Q: What is the target?

A: It is an L domain-like protein from a Marinimicrobia bacterium, possibly a single domain. The site consists mostly of strands and loops, mixing aromatic, polar and charged side chains.

Q: Here is the target sequence: MLREITLWGKKFDIEKTQEIELSNINGFIPREIGLLENLIFLNLSRNNLEGEIPAELFKLKKINTINLSYNNLSGSIPKNLGELEKIISLNLQSNKIDGTIPQSIGNLKKLNYLNLSKNLITGNLPIEILKLKKIWYFNLSNNLLSGDVSPEIIDYFSRKRLPIQNLLNGNKIKINLA

And the starting minibinder, 74 residues long: MSKKISEEEFDKLMEILKEFYLKDRQEKNKSSDEELDDLFIDLKRLIFKFFTTGKTYEDVKKAIKEMIEAFEKN

Here is the predicted structure of the unmutated complex.
């Protein structure tokens, strides 16, 4: 049975590691990060990470905070995003992430803070965002999002006091007033 | 002996963060996204502490309010 793994040249105890915060690292996020079953807090912001976010990161059942902002991460947001049952804060801002926002985002019942701004994300805003009951920070600006914003989404942003500019600015989204 | 923060107490801590954010959004000189990112990283680290260190709800609440006050003075 493994007691520890090595990530970015550093050893982490599989059972004891609850927090990772690293700077001055490069390369990829290894899929072995998913072995840290007790991980709660991950901050790898402002590094030189590249490659895709491994789906194994989104299998961590206890994680409540993921900050991968200000890196060079690419590829799409893993489809298993909705498996993050405890996620409260997800920050992927300022990367090269593309693809669409997974519909499973609506499963994130504890999500308070979501920042996907300044990426290359495409497609429509999924209607499943209406399922996010606890969200109070929601930033999708400066992406390649498209389509029309339905009245239900406009009402949702208003009722939640979410600035609609955090959806519209720097995207290709249209508000249909007709 | 061992003190655990309930889900209700955790929600109250998140409400403090939410109320600060909404207030900041309505001020004439709103904080930039970058300023808020830095503050929120620190505040989320504090919330993590109640899962791992045995801090009381009041200890965490006080620390959150002190960080917010320090941020507002700058």

Where do the results come from?

A: All structures and binding outcomes here are predicted by a model, not measured.

Q: Take the binder's second helix, with E to D at position 34 and T to R at position 52. What happens?

A: E34 grazes target Y70, and T52 grazes target Q18. Predicted binding is about the same, so the starting design stays. D34 hydrogen-bonds to target Y70 and Q93 and pairs with K118, while R52 forms a salt bridge with target E19. These contacts don't explain the tie.

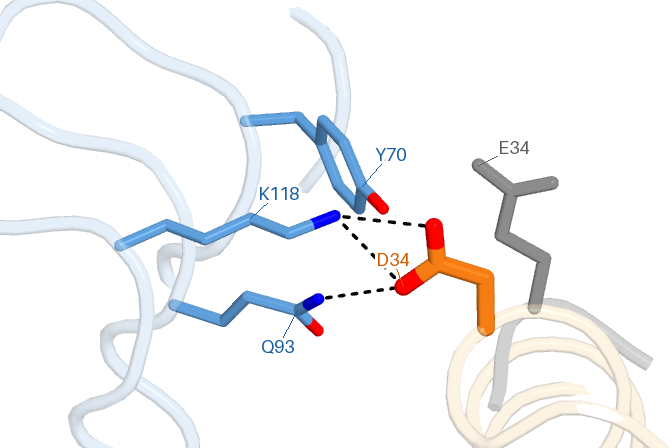
E to D at position 34 beside target Y70, Q93 and K118, with the old side chain gray, the new orange and the target's residues blue. Here and below, any dashes link polar atoms that lie close in one sampled model; some don't hold up in repeat predictions, and the text doesn't count them.

Q: In the first helix, what about E to L at position 7, F to I at position 10 and D to F at position 11?

A: Respectively, the originals brush target K110, rest against I88 and form a salt bridge with K134. The variant comes out behind in the prediction and cannot be placed reliably. Losing the charge pair or the ring at position 10 may be responsible.

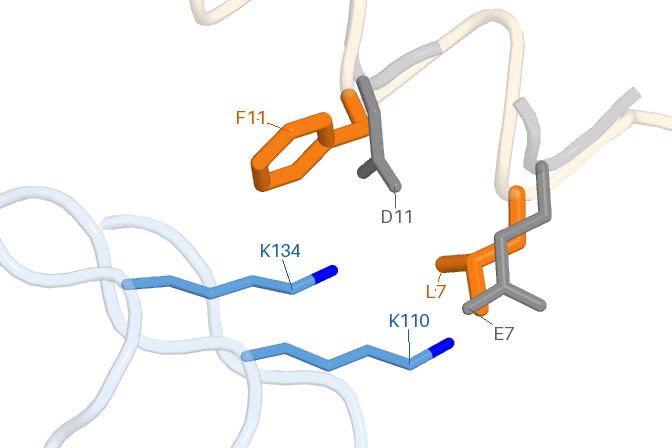
D to F at position 11 and E to L at position 7, overlaid on the earlier pose near target K110 and K134.

Q: And F to Y at position 40 with R to H at position 45?

A: In the second helix, F40 lies against target Y113 and W136, while R45 touches target F41 and pairs with E21. Predicted binding is far weaker, with no dependable pose. Histidine, shorter and mostly neutral, probably cannot keep the salt bridge, though the tyrosine may also contribute.

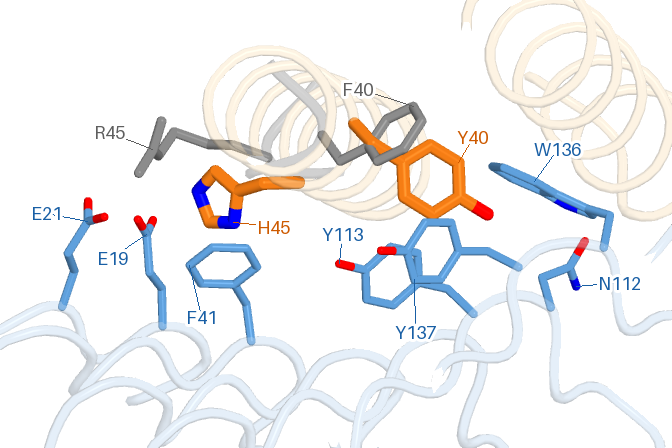
F to Y at position 40 and R to H at position 45, overlaid on the earlier pose near target E21, F41, Y113 and W136.

Q: How about K to R at position 18 and F to L at position 48?

A: K18 leans on target W136, and F48 covers target Q18, E19, I40 and F41. The calculation disfavors the pair and leaves its placement uncertain. Leucine may cover that patch less well than a ring.

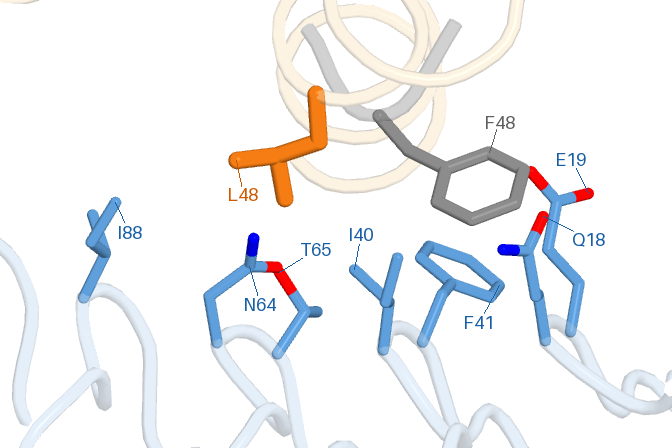
F to L at position 48, with target Q18, E19, I40 and F41.

Q: What do K to L at position 18 and R to Y at position 25 do?

A: These first-helix residues touch target W136 and P163, respectively. The variant is far inferior by the score. Two long, positive side chains are gone, but without a trustworthy pose the cause is unclear.

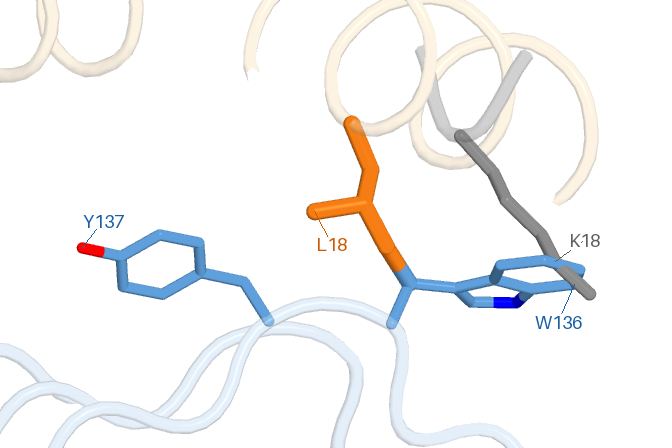
K to L at position 18, with target W136 and Y137.

Q: And Y to L at position 21 with R to W at position 45?

A: Y21 sits against target W136 and Y137, and R45 against target E21 and F41. This is computed to be highly unfavorable, and no clear arrangement emerges. Giving up both aromatic packing and a salt bridge is a plausible cause.

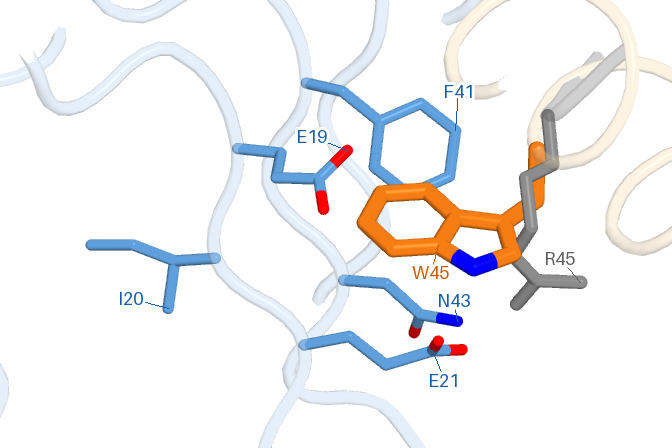
R to W at position 45, with target E19, E21 and F41.

Q: What about K to R at position 18, F to W at position 40 and K to L at position 44?

A: K18 touches target W136, F40 touches target Y113 and W136, and K44 meets target Y113 and hydrogen-bonds to S89. The variant comes out ahead in the prediction, becoming the best design so far. R18 keeps its neighbor, while W40 adds target I88 and a hydrogen bond to S89. L44 settles against target T65. The larger ring may take over lysine's polar role while adding packing, though no mutation is isolated.

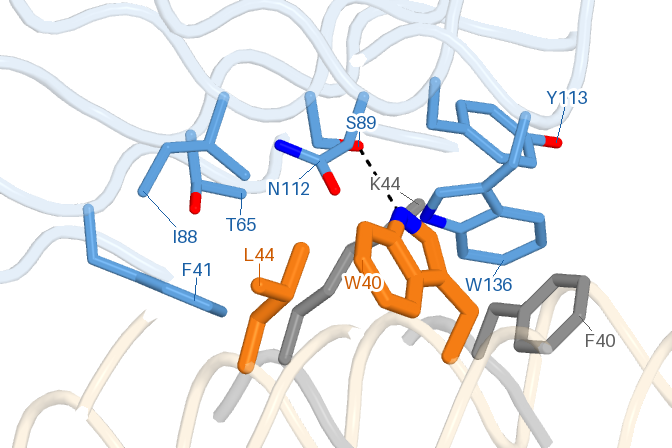
F to W at position 40 and K to L at position 44, with target T65, I88, S89, Y113 and W136.

Q: From there, what of W to F at position 40 and F to H at position 48?

A: W40 spans target I88, S89, Y113 and W136, and F48 still covers target Q18, E19, I40 and F41. The prediction is essentially level, so neither is kept. F40 loses target I88 and the hydrogen bond, and H48 rests only on target I40. A new hydrogen bond from binder D37 to target N91 may compensate.

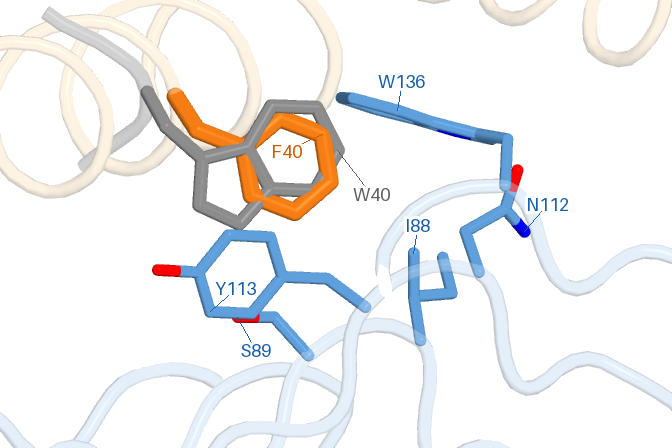
W to F at position 40, with target I88, S89, Y113 and W136.

Q: And D to E at position 11, L to E at position 44 and F to Y at position 48?

A: D11 pairs with target K134, L44 touches target T65, and F48 covers that same patch. Predicted binding is weaker. The binder shifts, with E11 only skimming target K134, E44 hydrogen-bonding to target N67 and S89, and Y48 meeting target E19 and F41. The lost salt bridge, or the cost of partly burying a carboxylate, may outweigh the new bonds.

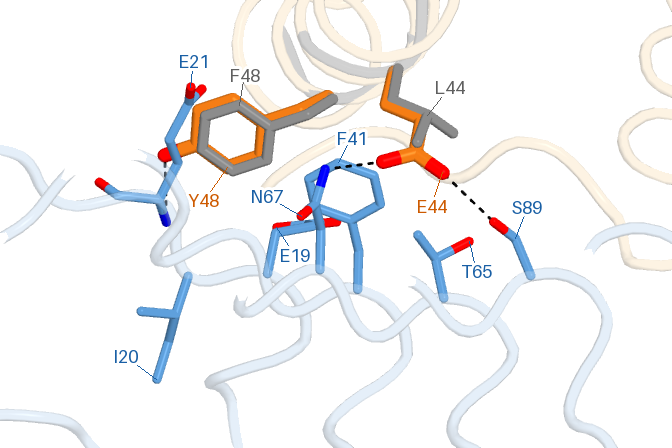
F to Y at position 48 and L to E at position 44, with the old binder overlaid on the new pose near target E19, F41, N67 and S89.

Q: What do E to D at position 34 and T to R at position 52 do in the best design so far?

A: Here E34 pairs with target R46, and T52 brushes target Q18. The calculation favors the variant, and both mutations carry forward. D34 keeps the salt bridge and hydrogen-bonds to target Y70, while R52 pairs with target E19. Binder F48 moves onto target N64 and I88. Since this pair is neutral in the starting design, its value apparently depends on the surrounding residues.

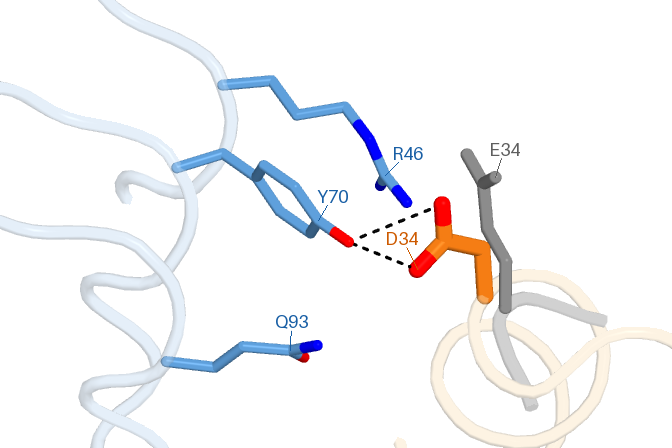
E to D at position 34, with target R46, Y70 and Q93.

Q: Along that helix, how about D to G at position 37, I to T at position 41 and K to R at position 49?

A: D37 hydrogen-bonds to target Y113, I41 touches target F41 and N67, and K49 has no lasting partner. Predicted binding is stronger, so all three stay. G37 hardly reaches the target, but T41 hydrogen-bonds to target N67 while still touching F41, and R49 pairs with target E19. These polar gains plausibly outweigh the losses, which include binder D34's salt bridge.

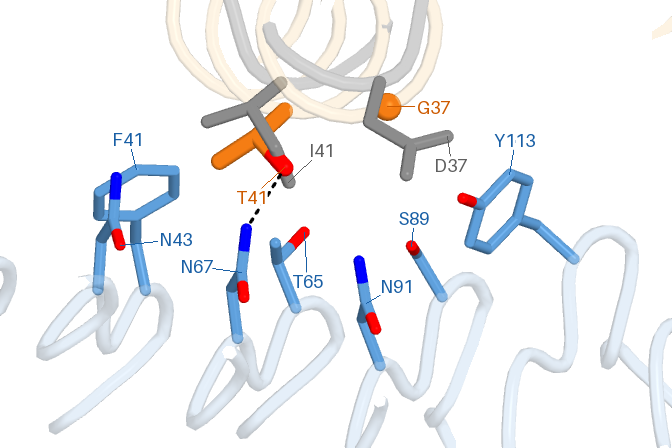
I to T at position 41 and D to G at position 37, with target F41, N43, N67 and Y113.

Q: And M to V at position 14 with D to E at position 33?

A: M14 grazes target N112, and D33 hydrogen-bonds to target Y137. The variant is superior by the score and becomes the best design so far. V14 rests against target W136, while the longer E33 keeps the hydrogen bond and also lies against target Y137. Closer packing around these aromatics is a likely reason.

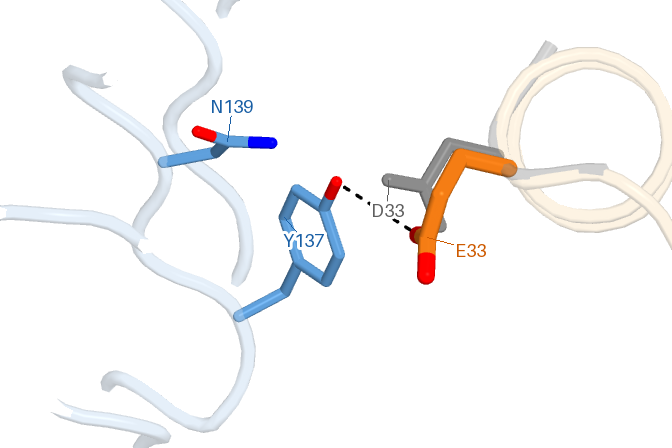
D to E at position 33, with target Y137 and N139.

Q: What about L to K at position 22 and D to E at position 59?

A: L22 touches target R161, while D59, in the third helix, has no regular contact. Predicted binding hardly changes, and neither is adopted. Neither new side chain engages the target steadily, suggesting that the leucine contact is dispensable.

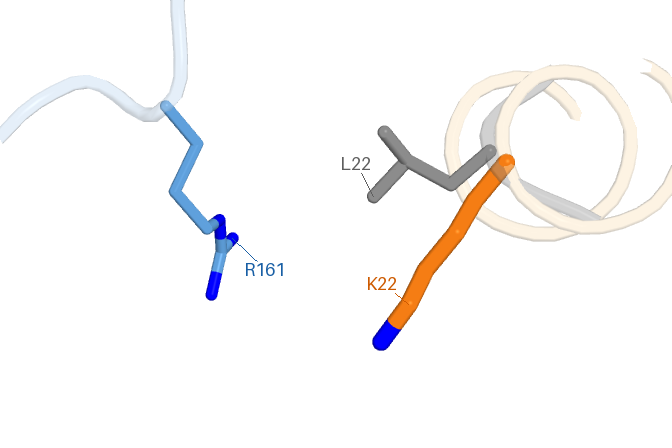
L to K at position 22, with target R161.

Q: Suppose L to K at position 22 comes with R to K at position 25 and N to L at position 29?

A: L22 meets target R161, but R25 and the loop residue N29 have no stable partner here. The combination is computed to be unfavorable. None of the replacements holds a target contact, and the interface offers no clear explanation.

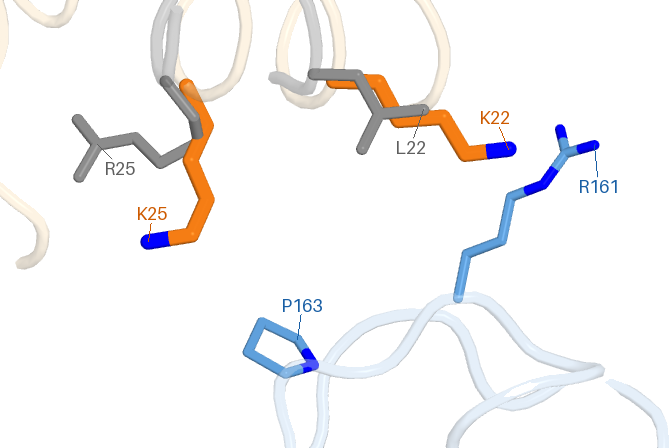
L to K at position 22 and R to K at position 25, with target R161 and P163.

Q: And E to D at position 7, D to Q at position 11 and D to S at position 34?

A: E7 and D11 both pair with target K134, and D34 hydrogen-bonds to target Y70 and Q93. The variant roughly ties in the prediction and is not kept. D7 and Q11 make only glancing contact, and S34 simply rests on target Y70. The lost polar bonds may add little here, perhaps because water competes for them.

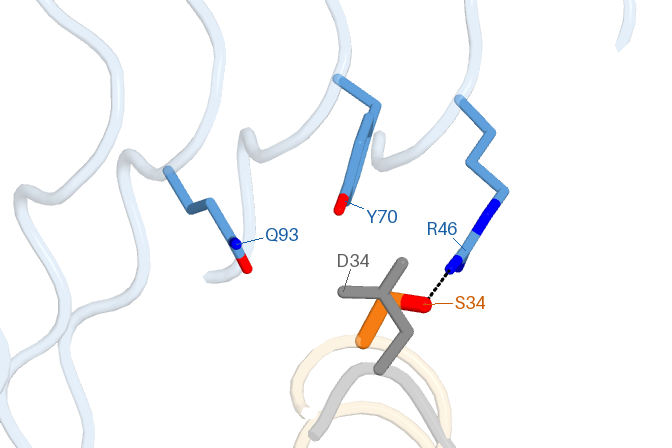
D to S at position 34, with target R46, Y70 and Q93.

Q: Which design is best overall?

A: The one that gains V14 and E33, on top of R18, D34, G37, W40, T41, L44, R49 and R52. It comes out far ahead of the start, with a confidently predicted interface.

Its sequence is: MSKKISEEEFDKLVEILREFYLKDRQEKNKSSEDELGDLWTDLLRLIFRFFRTGKTYEDVKKAIKEMIEAFEKN

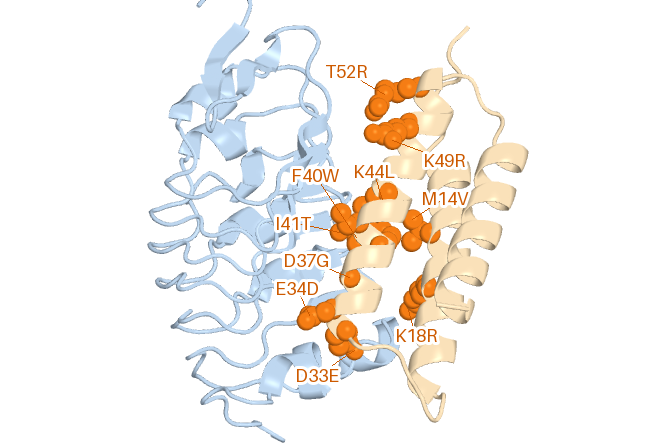
The final complex, with the target pale blue, the binder pale orange and side chains that differ from the start as orange spheres.

Q: What does this target want from a binder?

A: The predictions favor surrounding target W136 with binder V14, R18, Y21 and a ring at position 40, where tryptophan also bonds to target S89, though phenylalanine ties in one combination. They favor nonpolar F10, L44 and F48 around target I88, and hydrogen-bonding groups at binder positions 33 and 41 for target Y137 and N67. Arginines at 45, 49 and 52 suit the target's acidic E19 and E21.

Variants that replace binder R45, put aliphatic residues at 10, 18, 21 or 48, or place glutamate at 44 are disfavored. Because every variant combines mutations, these preferences remain inferences.